User: A loop tyrosine stands out at this site on the YdhG-like domain-containing protein from Bifidobacterium. How does this minibinder meet it?

Target: MAASSSSSASGLSKEEQQAVKDRARELRQSKKRISKAEREALEAEEVATSIAGLDELDRTIALAVQRIANEVDPELKARLWYGMPAFTKNGKVIMHLLPAGKFHTRYATLGFEDSARLDEAEAWPVAYAITGLGEETESLIRRTITNAVQSTVQNRPQGD

Starting binder: SREERYREALRILEKAERALKKYGRILSLQMVEFFMRSVREGAEVEELLEMNSDVRSDVITHAQSPAAKKRFEKDFEKIEELLKAD

In silico complex, binder last:
């Protein structure tokens, strides 16, 4: 696959996107056992298909979040969660991305689940509204994801 | 029949969707809409029951009032019954 990174955004037709959805549905309906690696590959294809179908701003944000997540912690695995791109670690959803286009909001939302355990004192972020990817925004996203995965590993305060 | 039961489950979910559009979280609305689509597309009953449990927990946790919480509890219990009946 010579163009692995370059084919991700422009290479999925509507027919290809539907084929991914159909295959995922068929596999789930068959109840066939599949390996962990096969399940992760299917989930990654489903996420890539979902991101490819987003409008430009949402797609740009989703790709950046995915890149940052992979850089921060390669054990974060992408999958769809209620139709949204989500990132899991140890079987738990840590964060999700709610695209702006579906609900016609002015922003995409990067939301953090209870498993992220970002609570440190009396207040902590549970979501960010994102309208762009300036350097400060990417730094904020990276810092927050870093904290989320470290807290998952028992860095969280016990006095909540 | 199964078709009639699922149609009634969708009617209850549509009521929850309307309530969430007024004063619910966008995330809760996304979950309900995905659940409704899954019912329409004929997802496996086990998956639908898991979605019902997840959505129930989310809408109850974030209910705006005790009355809303009680209505969600009753409605999602009914959905569970409709999905389980064969």
């Amino acid at each position: 696959m010579a163009a692995s990174s370059s084919s991700s955004a422009s290479g999925l037709s509507k027919e290809e996107q539907q084929a991914v959805k159909d295959r995922a549905r068929e596999l789930r309906q068959s109840k066939k056992r599949i390996s962990k690696a096969e399940r992760e590959a299917l989930e990654a294809e489903e996420v890539a298909t979902s991101i490819a179908g987003l409008d430009e701003l949402d797609r740009t944000i989703a790709l950046a979040v995915q890149r940052i997540a992979n850089e921060v912690d390669p054990e974060l695995k992408a999958r769809l969660w209620y139709g949204m791109p989500a990132f899991t670690k140890n079987g738990k959803v840590i964060m999700h991305l709610l695209p702006a286009g579906k609900f016609h909001t002015r922003y995409a939302t990067l939301g953090f689940e209870d498993s992220a355990r970002l609570d440190e004192a009396e207040a902590w972020p549970v979501a960010y509204a994102i309208t762009g990817l300036g350097e400060e925004t990417e730094s904020l996203i990276r810092r927050t994801i870093t904290n989320a995965v470290q807290s998952t590993v028992q860095n969280r305060p016990q006095g909540d | 029949s199964r078709e009639e039961r699922y149609r009634e489950a969708l009617r209850i979910l549509e009521k929850a969707e309307r309530a969430l559009k007024k004063y619910g979280r966008i995330l809760s609305l996304q979950m309900v809409e995905f659940f409704m689509r899954s019912v329409r597309e004929g997802a496996e009953v086990e998956e639908l029951l898991e979605m019902n449990s997840d959505v129930r927990s989310d809408v109850i946790t974030h209910a705006q009032s005790p009355a809303a919480k009680k209505r969600f509890e009753k409605d999602f219990e009914k959905i569970e019954e409709l999905l389980k009946a064969d």

Expert: The target's Tyr82 touches Met31 and Phe34 from binder helix 2, and Met51 and Asp54 from helix 3. Binder Ile26, Leu27 and Leu29 cover a patch formed by target Met84, His96, Leu98 and Phe103, beside Lys102. All structures and binding outcomes here are computed, not measured.

User: What does Ser38 to Leu do in helix 2?

Expert: It comes out far behind in the prediction. Ser38 has no lasting target contact, yet with leucine the binder cannot be placed reliably. The contacts don't explain why.

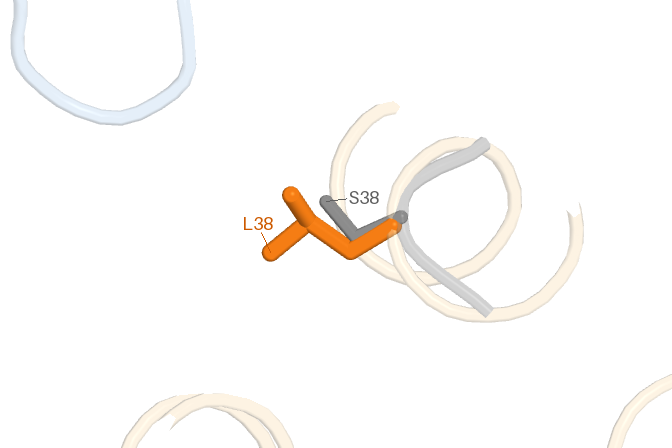
Ser38 to Leu on the baseline pose, old side chain gray and new orange, with no target residue (otherwise blue) near enough to show. Each close-up shows one of several predicted models, with close polar atoms joined by dashes; the text follows the consensus of the predictions, so the two can differ.

User: And Met31 to Leu?

Expert: The calculation strongly disfavors it. Met31 rests against target Tyr82, while the variant has no dependable pose. Branched leucine may fit the ring less well than flexible methionine.

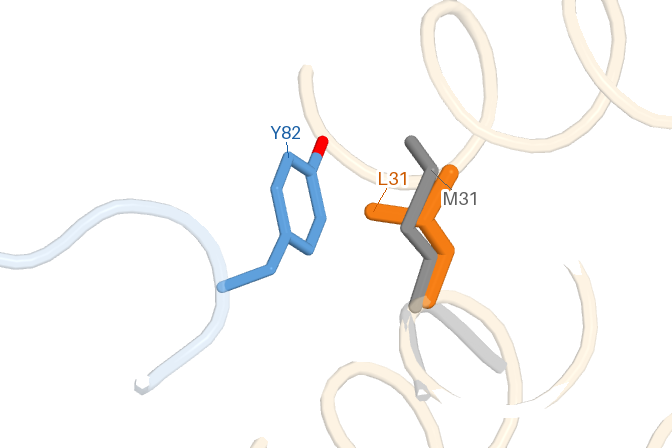
Met31 to Leu on the baseline pose, with target Tyr82.

User: What about Gln30 to Glu, also in helix 2?

Expert: That is computed to be very unfavorable, and the pose becomes uncertain. Gln30 hydrogen bonds to the target's Tyr82 backbone and Lys102 while lying against Met84, Leu98 and Phe103. Glutamate cannot donate a hydrogen bond and probably puts charge in a greasy spot.

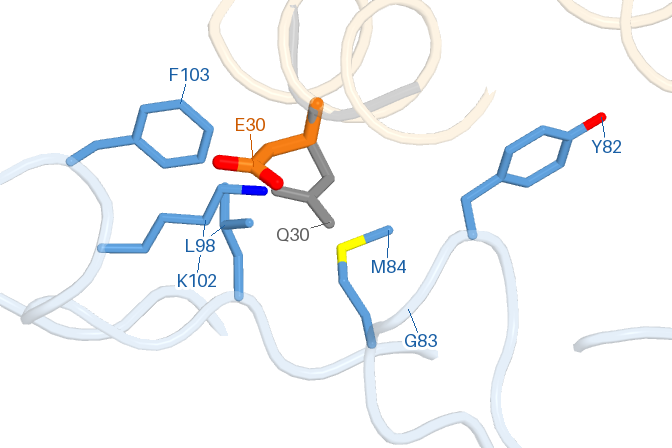
Gln30 to Glu on the baseline pose, with target Tyr82, Met84, Leu98, Lys102 and Phe103.

User: Suppose a design combines Gln30 to Arg, Phe34 to Leu and Glu46 to Leu.

Expert: It falls far behind in the prediction, with no convincing placement. It replaces both Gln30's amide and the Phe34 ring that covers target Tyr82 and Gly83, whereas Glu46 has no regular partner. No single edit can be blamed.

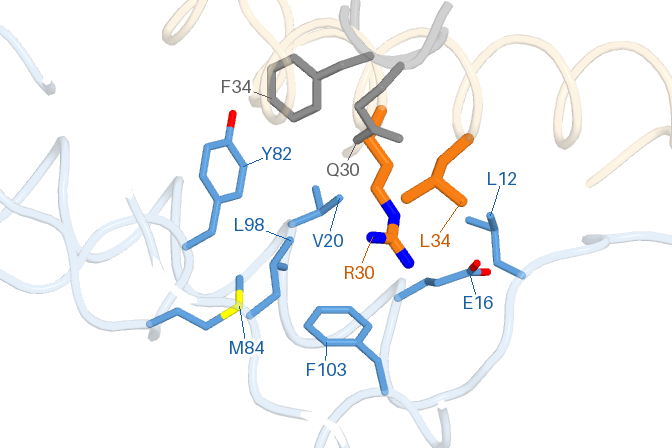
Gln30 to Arg and Phe34 to Leu, with target residues including Tyr82, Met84, Leu98 and Phe103.

User: How about Gln30 to Asn, Ser38 to Leu and, in helix 4, Phe76 to Leu?

Expert: This design is heavily disfavored by the calculation and lacks a trustworthy pose. Asparagine shortens the amide's reach, and Phe76 makes no sustained target contact. Leu38 alone already gives a large setback, so this says little about the other edits.

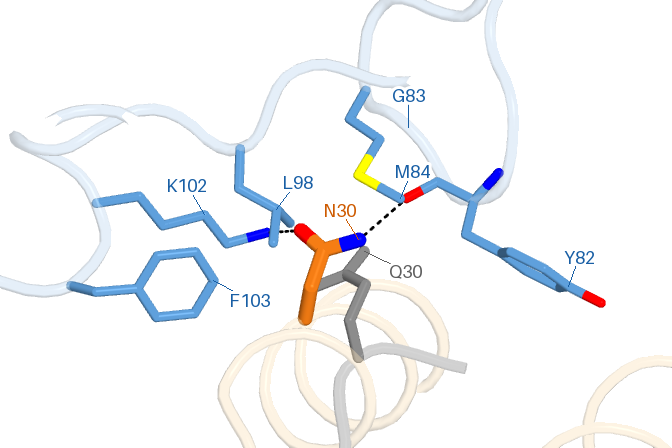
Gln30 to Asn, with target Tyr82, Met84, Leu98, Lys102 and Phe103.

User: Does Glu46 to Arg, in helix 3, matter?

Expert: It comes out about level in the prediction. Neither side chain holds on to the target, which may be why reversing the charge is tolerated. The baseline stays.

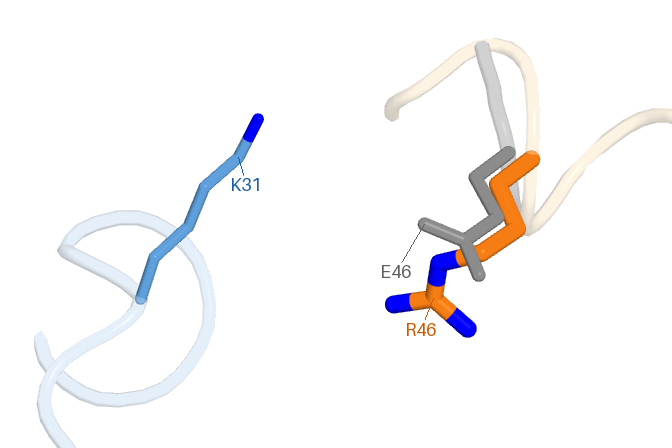
Glu46 to Arg, with target Lys31.

User: And Glu46 to Trp?

Expert: That is computed to be highly unfavorable, leaving the placement in doubt. Glu46 has no stable target contact to lose, so the cause is unclear.

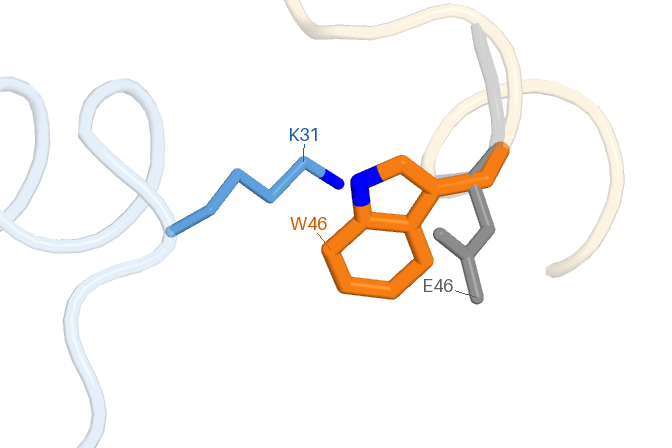
Glu46 to Trp on the baseline pose, with target Lys31.

User: What happens with Met51 to Thr?

Expert: It comes out behind in the prediction. Met51 leans on target Tyr82, but threonine doesn't, probably because it is too short. Binder Leu27 also loses touch with target His96.

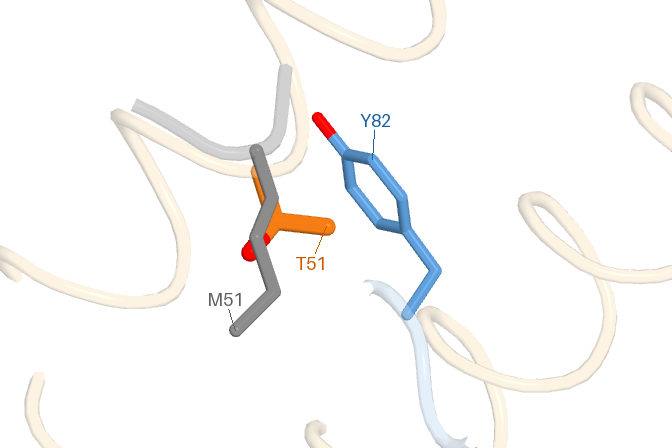
Met51 to Thr, with target Tyr82.

User: What about Met31 to Ala?

Expert: The calculation disfavors it by a wide margin and finds no reliable pose. Alanine removes most of the side chain that meets target Tyr82. Together with the leucine result, this suggests that both reach and shape matter.

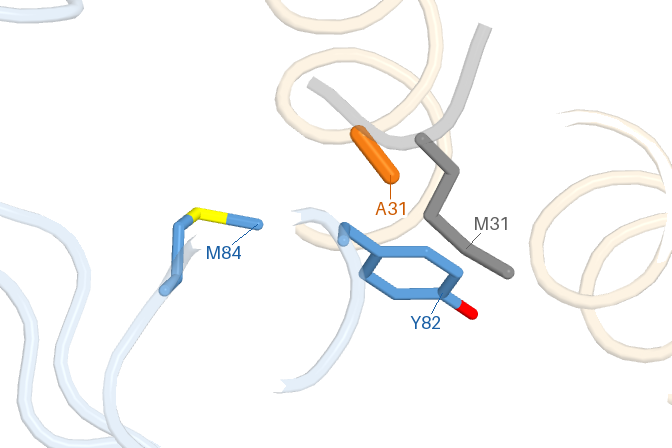
Met31 to Ala, with target Tyr82 and Met84.

User: How do Leu27 to Ile, Met31 to Leu and Phe34 to Ser fare together?

Expert: They come out far behind in the prediction, and the binder shifts. Ile27 keeps target Met84 but trades His96 for Leu98. Leu31 and Ser34 still touch Tyr82, though position 34 loses Gly83. The fit may be poorer, but the edits' shares cannot be separated.

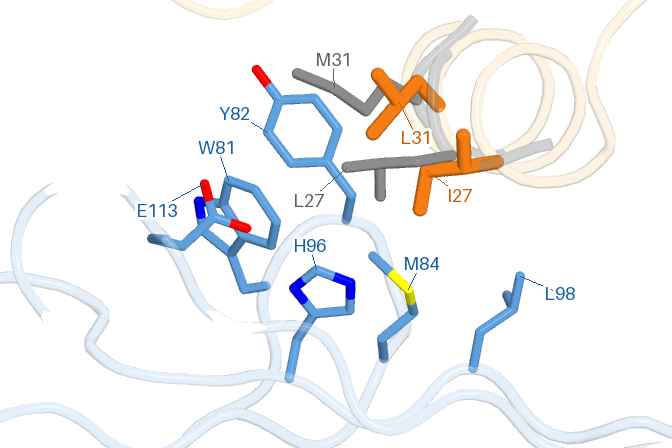
Leu27 to Ile and Met31 to Leu, with target residues including Tyr82, Met84, His96 and Leu98.

User: And Arg37 to Glu, in helix 2?

Expert: It is computed to be favorable and becomes the baseline. Arg37 sits near target Lys102, positive beside positive. Glu37 forms no lasting contact, so the gain probably comes from relieving repulsion.

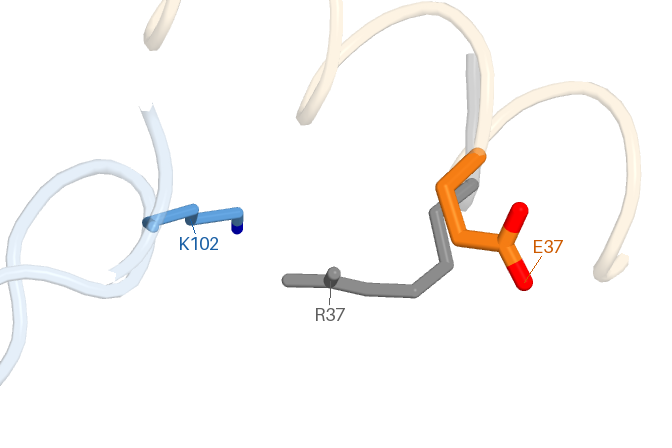
Arg37 to Glu, with target Lys102.

User: On that baseline, what about Gln30 to Asn, Ser38 to Leu and Met51 to Tyr?

Expert: The design is disfavored by the calculation. Asn30 preserves glutamine's contacts, Leu38 reaches target Arg28, and Tyr51 stays against Tyr82. Binder Val55 also meets Tyr82, but Asp54 loses its hydrogen bond and packing there, and Glu33 leaves target Phe103. Those losses may outweigh the gains, though no edit is isolated.

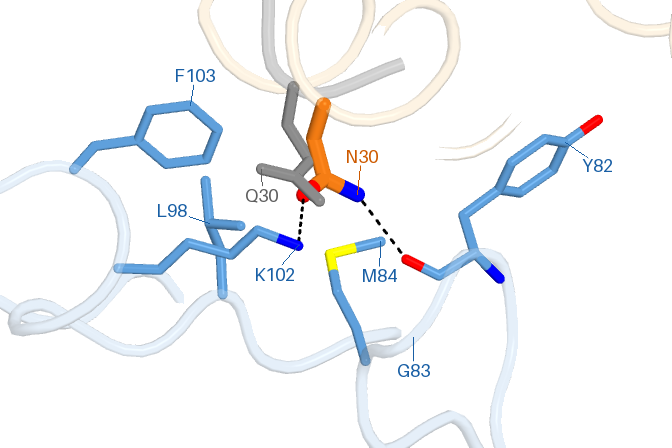
Gln30 to Asn, with target Tyr82, Met84, Leu98, Lys102 and Phe103.

User: And Ser38 to Leu alone, now that Glu37 is present?

Expert: It is again computed to be very unfavorable, with an uncertain pose. Serine still has no regular target partner, and leucine can be accommodated in the preceding design, so a simple clash is a doubtful explanation.

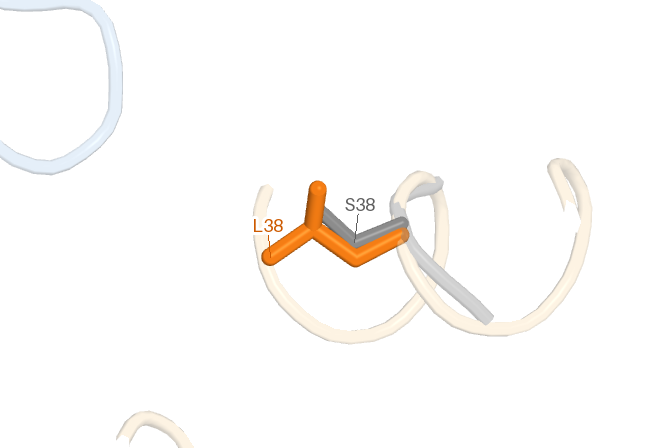
Ser38 to Leu on the baseline pose, with no target residue near enough to show.

User: What of Leu29 to Trp, Glu46 to Asn and Glu50 to Tyr?

Expert: Together they come out behind in the prediction. Trp29 lies on target Phe103 as leucine does, Asn46 stays unengaged, and Tyr50 loses glutamate's faint contact with Tyr82. Binder Leu27 gains target Trp81 and Val55 gains Tyr82, while Glu33 loses Phe103. Tryptophan might crowd its neighbor, but that is untested alone.

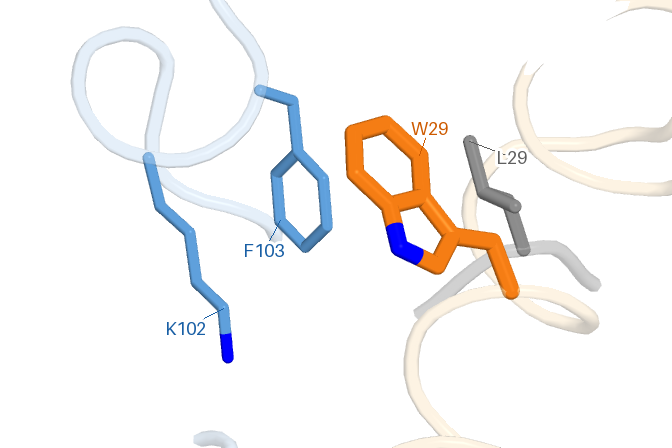
Leu29 to Trp, with target Lys102 and Phe103.

User: Does Glu41 to Asp, in helix 2, change anything?

Expert: It is computed to be roughly neutral, so the baseline keeps Glu41. Glutamate forms a salt bridge with target Arg25, while the shorter aspartate only grazes Lys21 and Arg25. That bridge apparently contributes little.

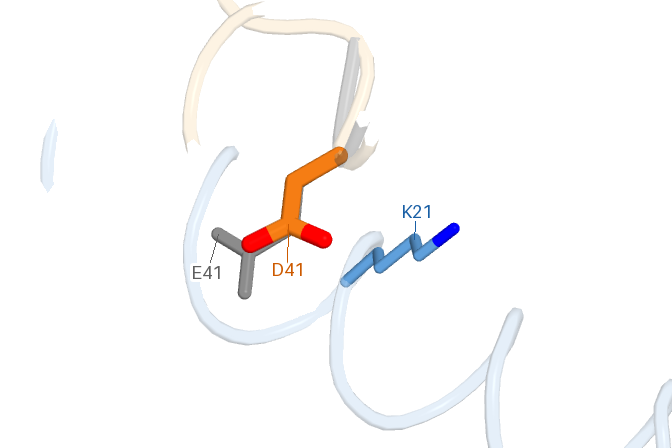
Glu41 to Asp, with the old binder laid onto the new pose and target Lys21 shown.

User: How about Glu33 to Gln, Phe34 to Tyr and Asp58 to Lys?

Expert: This design is favored by the calculation and becomes the baseline. Gln33 keeps the contact with target Phe103 and hydrogen bonds to Lys102. Tyr34 retains a ring over Tyr82 and Gly83. In helix 3, Lys58 replaces an unpaired acid and forms a salt bridge with target Glu113. The new polar pairings plausibly help, but the credit belongs to the group.

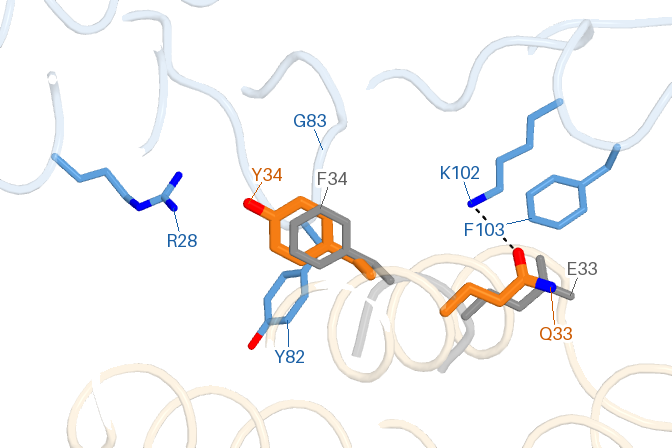
Phe34 to Tyr and Glu33 to Gln, with target Arg28, Tyr82, Gly83, Lys102 and Phe103.

User: Which design is best overall?

Expert: The one carrying Glu33 to Gln, Phe34 to Tyr, Arg37 to Glu and Asp58 to Lys. It comes out far ahead of the start in the prediction, with a confidently modelled interface.

Its sequence: SREERYREALRILEKAERALKKYGRILSLQMVQYFMESVREGAEVEELLEMNSDVRSKVITHAQSPAAKKRFEKDFEKIEELLKAD

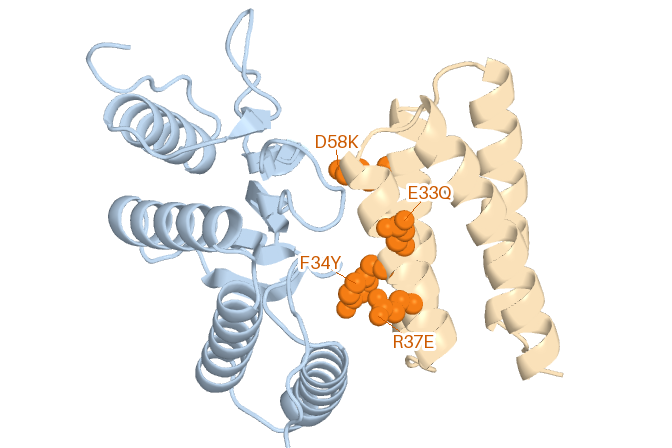
The final complex, target pale blue and binder pale orange, with side chains that differ from the start as orange spheres.

User: So what does this target want from a binder?

Expert: The predictions favor surrounding target Tyr82 with methionines at binder positions 31 and 51, an aromatic ring at 34 and a hydrogen-bonding Asp54. Binder Ile26, Leu27 and Leu29 supply aliphatic cover for the Met84, His96, Leu98 and Phe103 patch, with Gln30's neutral amide linking the two regions.

Around that core, they favor glutamate over arginine at 37, near target Lys102, and, as a set, Gln33, Tyr34 and a Lys58 facing target Glu113. They disfavor charge at 30, shorter or branched replacements for the methionines, leucine at 38 and tryptophan at 46.